Scientist: The target is a bacterial START-like domain-containing protein.

Target sequence: MEKQKFRLEFAMRSVPVSLLWSYISSATGLKEWFADAVSVAGKKYVFEWNGQEQCATVIGRRDGLSIRFRWDDETSRAYFEMSISVNEMTDDTTLIVTDYAEPDELDDSKELWETQVDTLRRAIGC

Starting minibinder: QSFSHFESLKEAFRALGEQYGIHDARKLQAIFLRAQRELDAQGNHSEEALYEEFAKRVKKASEKRIEKALRR

Co-folded model of the target and the binder:
Amino acid sequence: MEKQKFRLEFAMRSVPVSLLWSYISSATGLKEWFADAVSVAGKKYVFEWNGQEQCATVIGRRDGLSIRFRWDDETSRAYFEMSISVNEMTDDTTLIVTDYAEPDELDDSKELWETQVDTLRRAIGC
Amino acid sequence: QSFSHFESLKEAFRALGEQYGIHDARKLQAIFLRAQRELDAQGNHSEEALYEEFAKRVKKASEKRIEKALRR
């Protein structure tokens, strides 16, 4: 089956953009919520879950706004991306996630993101 | 393989991924989340039970992948 693109939005109430950016782009920030361990060398990110590594490469980046990754073992056009949007009327910050999953894995993938972002909220204090 | 064979739960999870040919660490994490939620719903905090539930789900995921490959 072909992977399908999906998009999630997570309210990050009263979170400064620079703080959220550090949590979605740096090894120090990402290890608090996204993975058990993270190491970064240039564009290469190594994530670890349950003792297993998975490597990604940054394929797009706008500092303070968005970061896009491709898994190194990916054979399709799939990527994942985290971006920050601010509502200027309310000053509410939103974390926007774009990812890909096969149709029968979409619910599992969305649930994992939801759980990870709940951890991120606790780490930030929102 | 029995959970008691392993030094840690992480070692056991790695071995299950290798055994069933699922090498995507993030996919294994999603399966682990499901297994953990099932045991939390039962009020069961046993590491052996978590291993067994995770193993069951990894096996099922591997069988689905093989089934999809055979339909191509």
């Amino acid at each position: 089956m072909e992977k399908q693109k999906f998009r999630l939005e997570f309210a990050m109430r009263s979170v400064p953009v620079s703080l959220l950016w550090s949590y979605i782009s740096s090894a120090t920030g990402l290890k608090e919520w996204f993975a058990d361990a993270v190491s970064v060398a240039g564009k290469k990110y190594v994530f670890e879950w349950n003792g297993q590594e998975q490597c990604a490469t940054v394929i797009g980046r706008r500092d303070g706004l968005s970061i896009r990754f491709r898994w190194d073992d990916e054979t399709s056009r799939a990527y994942f991306e985290m971006s920050i949007s601010v509502n200027e009327m309310t000053d509410d910050t939103t974390l926007i996630v774009t990812d890909y999953a096969e149709p029968d894995e979409l619910d599992d993938s969305k649930e994992l993101w939801e759980t990870q972002v709940d951890t991120l909220r606790r780490a930030i204090g929102c | 393989q029995s959970f008691s064979h392993f030094e840690s739960l992480k070692e056991a999870f790695r071995a299950l991924g290798e055994q069933y040919g699922i090498h995507d660490a993030r996919k294994l994490q999603a399966i682990f989340l499901r297994a953990q939620r099932e045991l939390d719903a039962q009020g069961n905090h046993s590491e052996e039970a978590l291993y067994e539930e995770f193993a069951k789900r990894v096996k099922k995921a591997s069988e689905k992948r093989i089934e999809k490959a055979l339909r191509r």

All structures and binding outcomes here are computed, not measured.

Binder R34, in helix 2, forms salt bridges with target D108 and E111. Would R34→H be worth keeping for binding?

Colleague: No, predicted binding declines. Histidine hydrogen-bonds to target D108, but the salt bridges are gone. It is shorter and mostly uncharged, so it probably suits this acidic patch less well.

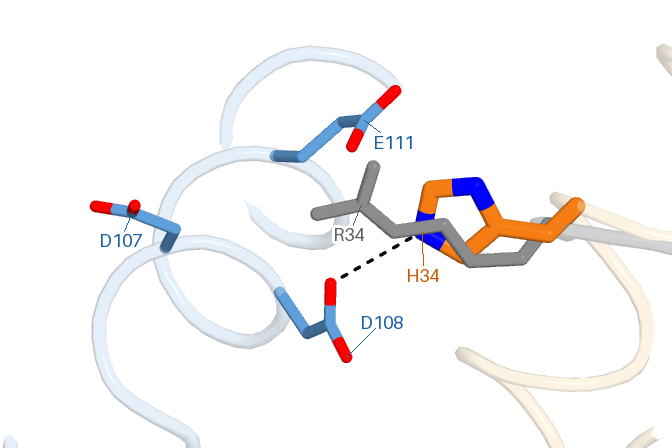
Binder R34→H near target D108 and E111, with the old side chain gray, the new one orange and target residues blue. Here and below, any dashes link polar atoms that lie close in one sampled model; the text goes by what most predictions agree on, which may be fewer bonds.

Scientist: Binder A25, early in helix 2, rests against target Q52, and its backbone hydrogen-bonds to Q54. Would A25→P be a gain or a loss?

Colleague: A predicted loss. Proline touches target W49, Q52 and Q54, but the backbone bonds from binder positions 25 and 26 to Q54 disappear. Proline has no amide hydrogen to donate, which may upset this anchorage.

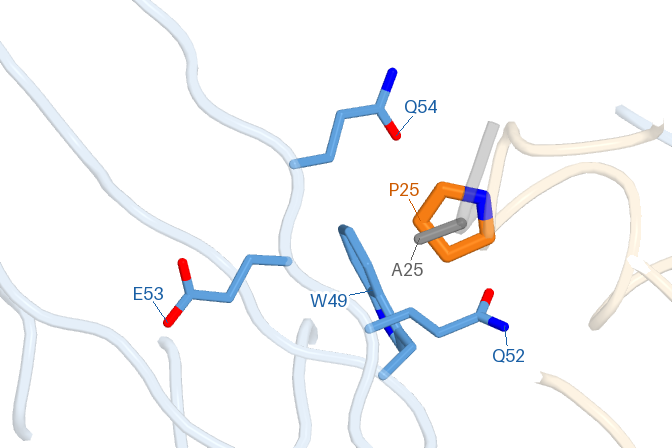
Binder A25→P near target W49, Q52 and Q54.

Scientist: Binder R37, in helix 2, pairs with target E111 and hydrogen-bonds to T115. What does R37→M do to affinity?

Colleague: Nothing meaningful; predicted affinity holds steady. Methionine still lies against target E111 without either polar link, so those links seem dispensable. The starting design remains the running best.

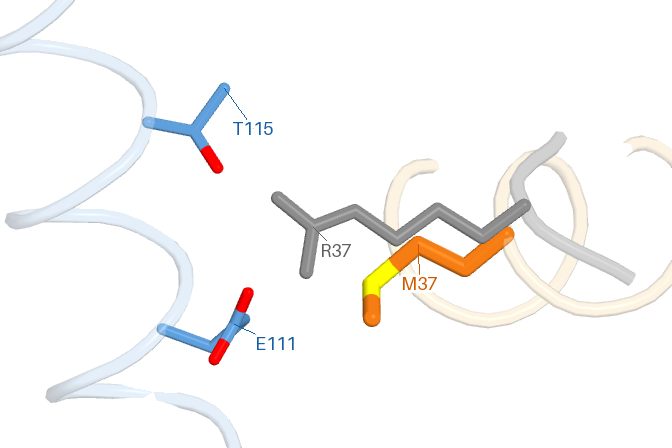
Binder R37→M near target E111 and T115.

Scientist: Binder R14, in helix 1, lies against target Q52. Is R14→Y worth adopting?

Colleague: No, modelled binding weakens. Tyrosine touches the same target residue, so the contacts don't explain the decline.

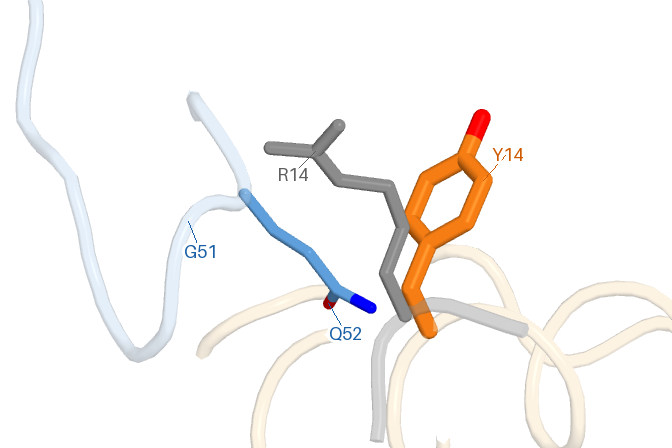
Binder R14→Y near target G51 and Q52.

Scientist: Binder Q29, in helix 2, sits against target W49 and hydrogen-bonds to N50. Does Q29→G help or hurt?

Colleague: It is expected to hurt. Glycine only grazes those two residues. Removing the side chain probably leaves target W49 less covered, and glycine may also loosen the helix.

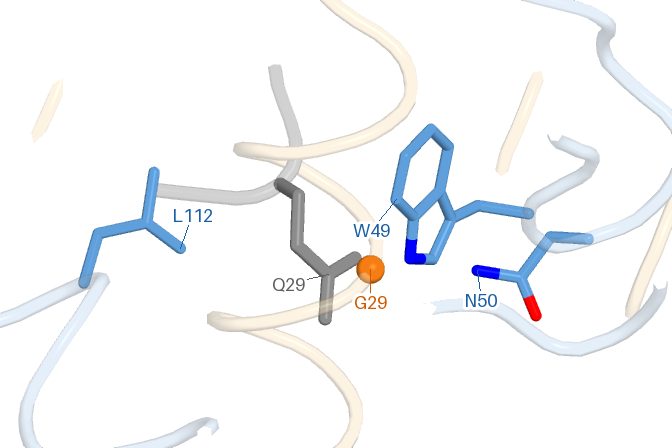
Binder Q29→G near target W49, N50 and L112.

Scientist: Binder R26, in helix 2, nestles among target F34, W49, W71, L112 and W113. It hydrogen-bonds to Q116 and, through its backbone, to Q54. How does R26→D affect affinity?

Colleague: It lowers predicted affinity sharply, and the mutant can't be placed on the target with confidence. Arginine's long, positive side chain suits a pocket lined with aromatic rings. Short, negative aspartate presumably can neither fill it nor interact favorably with the ring faces.

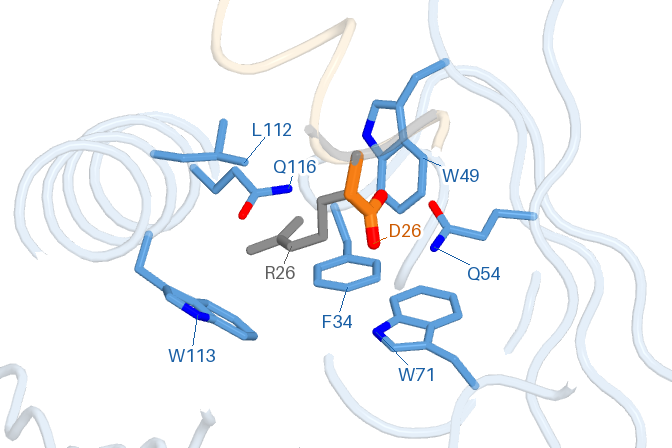
Binder R26→D, laid onto the earlier design's pose, among target F34, W49, W71, L112 and W113.

Scientist: Binder A25 contacts target Q52 and Q54, while binder R34 pairs with target D108 and E111. Would A25→G with R34→Y be worth keeping?

Colleague: No, computed binding falls. Glycine keeps the backbone bond to target Q54 but loses Q52. Tyrosine touches and hydrogen-bonds to target D108, with no salt bridge. Either the lost packing or the lost charge could be responsible.

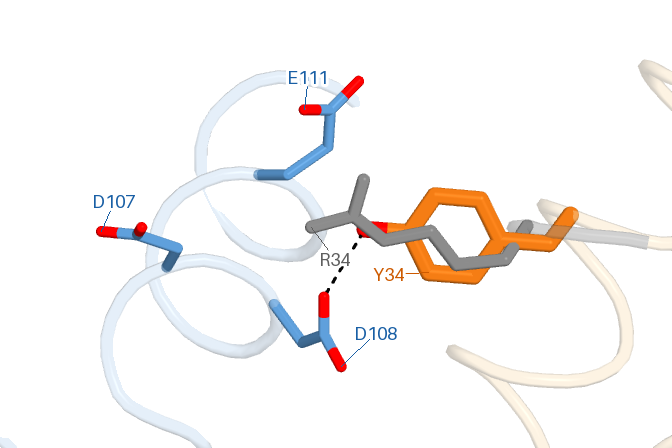
Binder R34→Y near target D108 and E111.

Scientist: Take binder A25 again, beside target Q52 and Q54, and binder Q29, beside target W49 and N50. Is A25→F with Q29→K a gain or a loss?

Colleague: A loss, by prediction. Phenylalanine touches target W49 and N50, and lysine touches L112, but binder positions 25 and 26 lose their backbone bonds to target Q54. The bulky ring may displace the helix, though the two edits can't be separated. The running best is still the starting design.

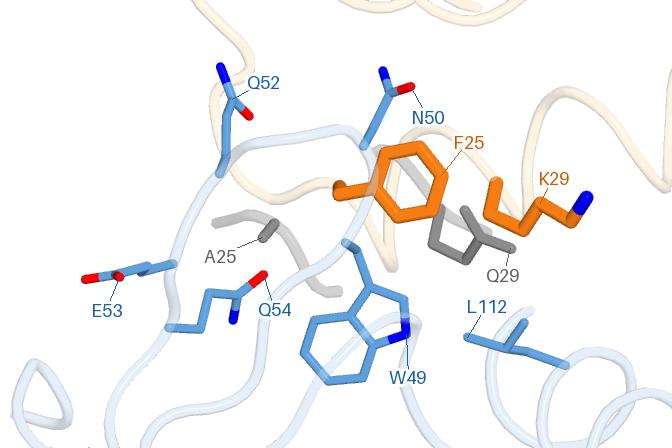
Binder A25→F and Q29→K near target W49, N50, Q54 and L112.

Scientist: What does R34→K do to affinity, given the binder arginine's salt bridges to target D108 and E111?

Colleague: Predicted affinity hardly moves. Lysine keeps both bridges, suggesting that a long, positive side chain is enough in this design. The edit isn't carried forward.

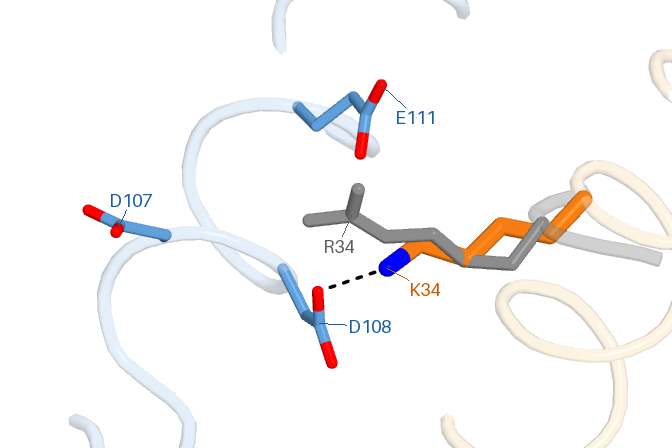
Binder R34→K near target D108 and E111.

Scientist: Binder K64, in helix 3, has no consistent target contact. Would K64→R be worth adopting?

Colleague: Yes, predicted binding improves, and this mutant becomes the running best. Arginine only brushes target D104, while binder L9 gains contact with target N50. Arginine's reach toward the acidic loop may help, but such a faint contact explains little.

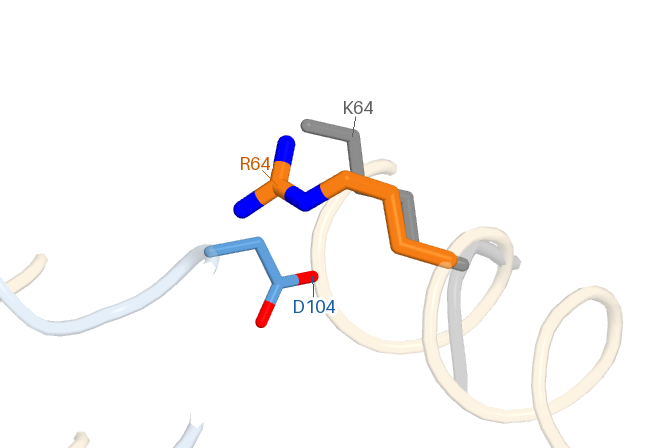
Binder K64→R near target D104.

Scientist: In this running best, binder R34 both lies against target D108 and E111 and forms salt bridges with them. Is R34→K a gain or a loss here?

Colleague: A predicted loss. Lysine retains the bridges but not the packing, and binder L9 and L33 lose contact with target N50 and L112, respectively. Arginine's broad tip may matter more in this design, so a swap that is neutral in one setting needn't be in another.

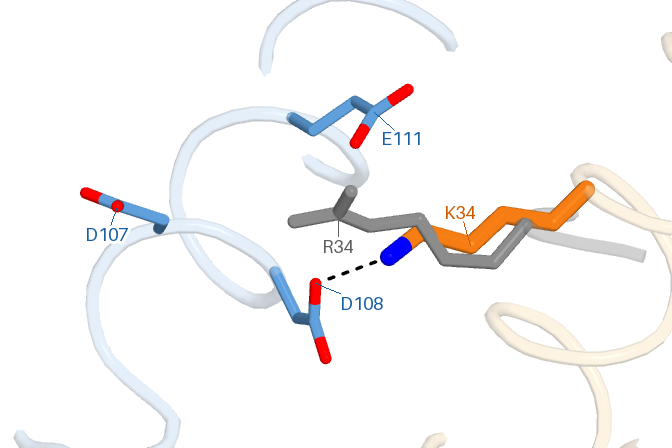
Binder R34→K, in the design carrying R64, near target D108 and E111.

Scientist: Binder K10, in helix 1, touches target N50 and G51. What does K10→P do to affinity?

Colleague: It raises the computed affinity, so P10 joins R64 in the running best. Proline touches only target N50, and the contacts don't account for the gain. Its rigid ring might steady this part of the binder against the target's loop.

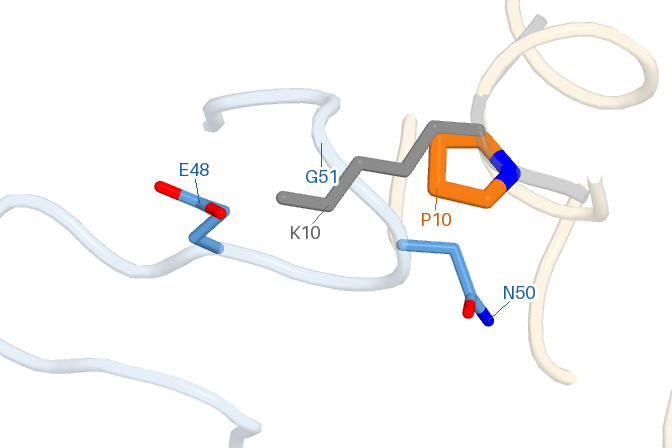
Binder K10→P near target N50 and G51.

Scientist: Binder R14 now only grazes target Q52. Is R14→K worth keeping?

Colleague: Not especially; predicted binding barely changes. Lysine is just as marginal against target Q52, so there is probably little contact to win or lose.

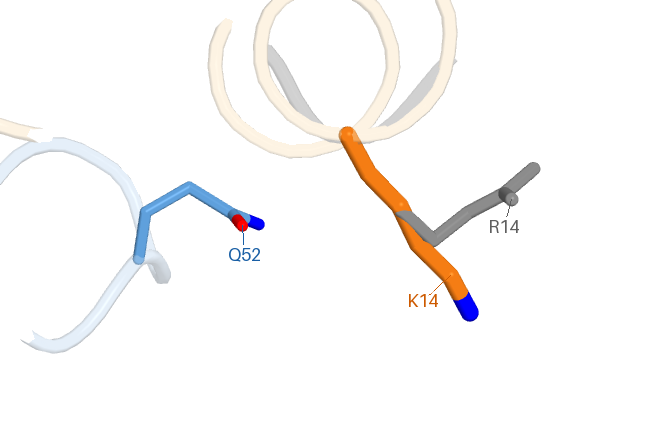
Binder R14→K near target Q52.

Scientist: And would R14→S, at that same glancing contact with target Q52, be a gain or a loss?

Colleague: Neither, according to the prediction. Serine also just skims target Q52, suggesting that this design needs neither length nor charge there. The running best keeps R14.

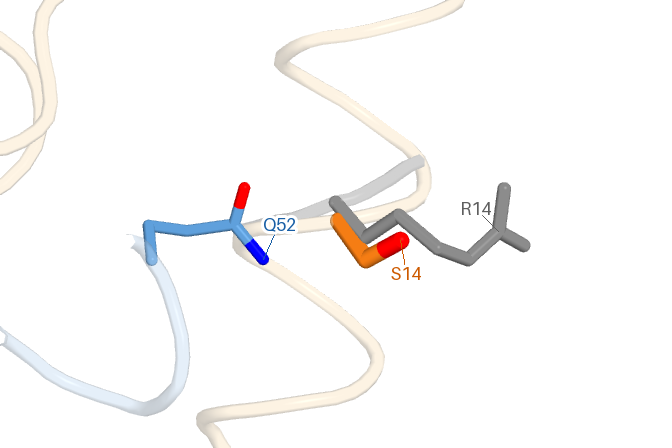
Binder R14→S near target Q52.

Scientist: Binder Q29 contacts target W49 and N50, and its helix 2 neighbor A30 rests on target L112. What do Q29→F and A30→S together do to affinity?

Colleague: They raise predicted affinity, and both enter the running best. Phenylalanine gives up the hydrogen bond to target N50 but lies against W49, L112 and Q116, while serine stays on L112. Binder R26 also gains a salt bridge with target D99. A ring covering this largely hydrophobic patch is a plausible reason, though neither edit appears alone.

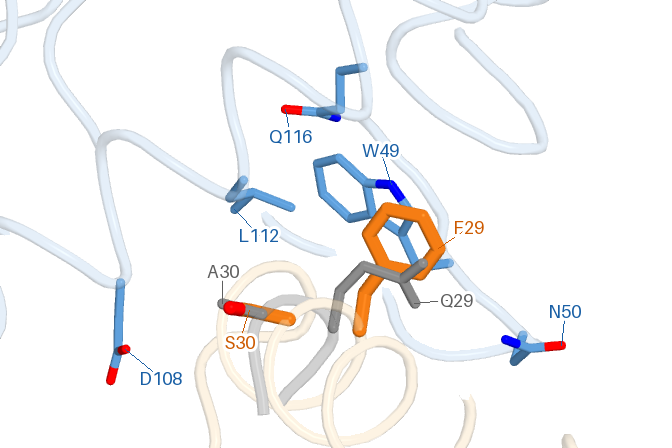
Binder Q29→F and A30→S near target W49, N50, L112 and Q116.

Scientist: Binder F29 covers target W49, L112 and Q116, and binder R72, at the chain's end, has no lasting target contact. Would F29→Y with R72→K be worth adopting?

Colleague: Not particularly; modelled binding stays about level, so neither is kept. Tyrosine meets the same target residues, and lysine makes no stable contact. Either ring seems to suit the patch.

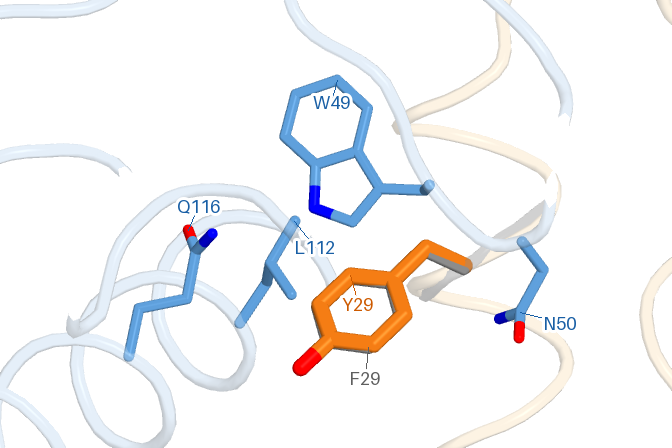
Binder F29→Y near target W49, L112 and Q116.

Scientist: Binder F13, in helix 1, lies against target W49, N50 and Q52, while binder R72 remains unengaged. Is F13→T with R72→D a gain or a loss?

Colleague: Neither is predicted, and the running best stands. Threonine keeps target N50 and Q52 but loses W49, and aspartate has no regular partner. Binder P10 and D24 gain hydrogen bonds to target Q52 and Q54, respectively, which may compensate.

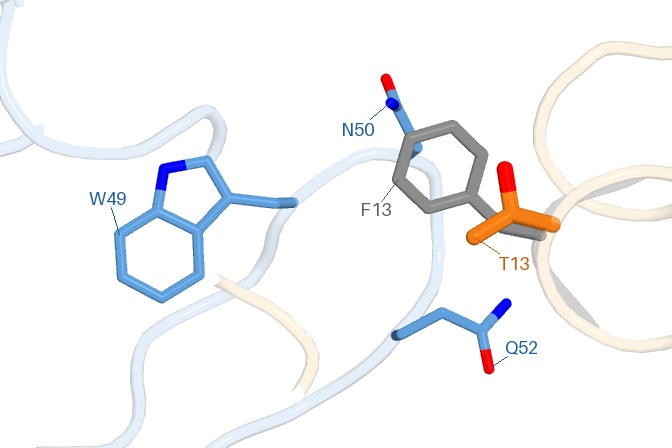
Binder F13→T near target W49, N50 and Q52.

Scientist: Which design is best overall?

Colleague: The one carrying K10→P, Q29→F, A30→S and K64→R. It is predicted to bind far better than the start, with a confidently modelled interface.

Final sequence: QSFSHFESLPEAFRALGEQYGIHDARKLFSIFLRAQRELDAQGNHSEEALYEEFAKRVKKASERRIEKALRR

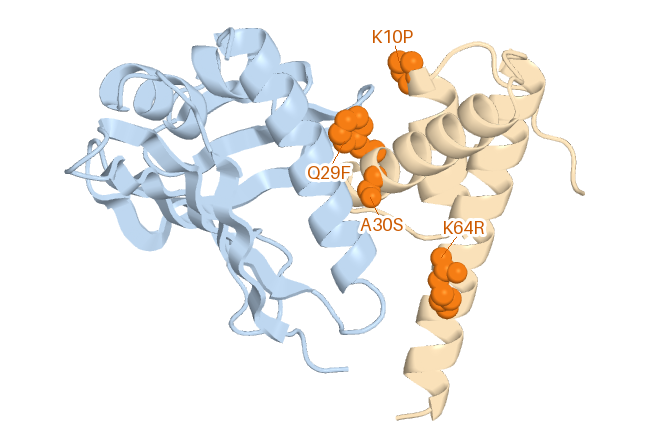
The final complex, with the target pale blue, the binder pale orange and side chains that differ from the start as orange spheres.

Scientist: So what does this target want from a binder?

Colleague: The predictions favor an interface built around helix 2. Binder R26 fills the target's aromatic pocket and reaches D99 and Q116. Next to it, alanine at binder position 25 leaves the backbone free to bond with target Q54. An aromatic ring at 29, alongside serine at 30, covers target W49 and L112. Position 34 favors a positive side chain facing target D108 and E111, with arginine the safer choice.

Around that core, the predictions favor binder P10 beside target N50 and binder R64 near the acidic loop where binder K68 pairs with target E102, D104 and E105. Binder positions 13, 37 and 72 look more tolerant, and 14 accepts lysine or serine.

They argue against aspartate at binder position 26 above all, then proline at 25, glycine at 29, histidine at 34 and tyrosine at 14. Glycine or phenylalanine at 25, lysine at 29 and tyrosine at 34 are also suspect, though they appear only in paired edits.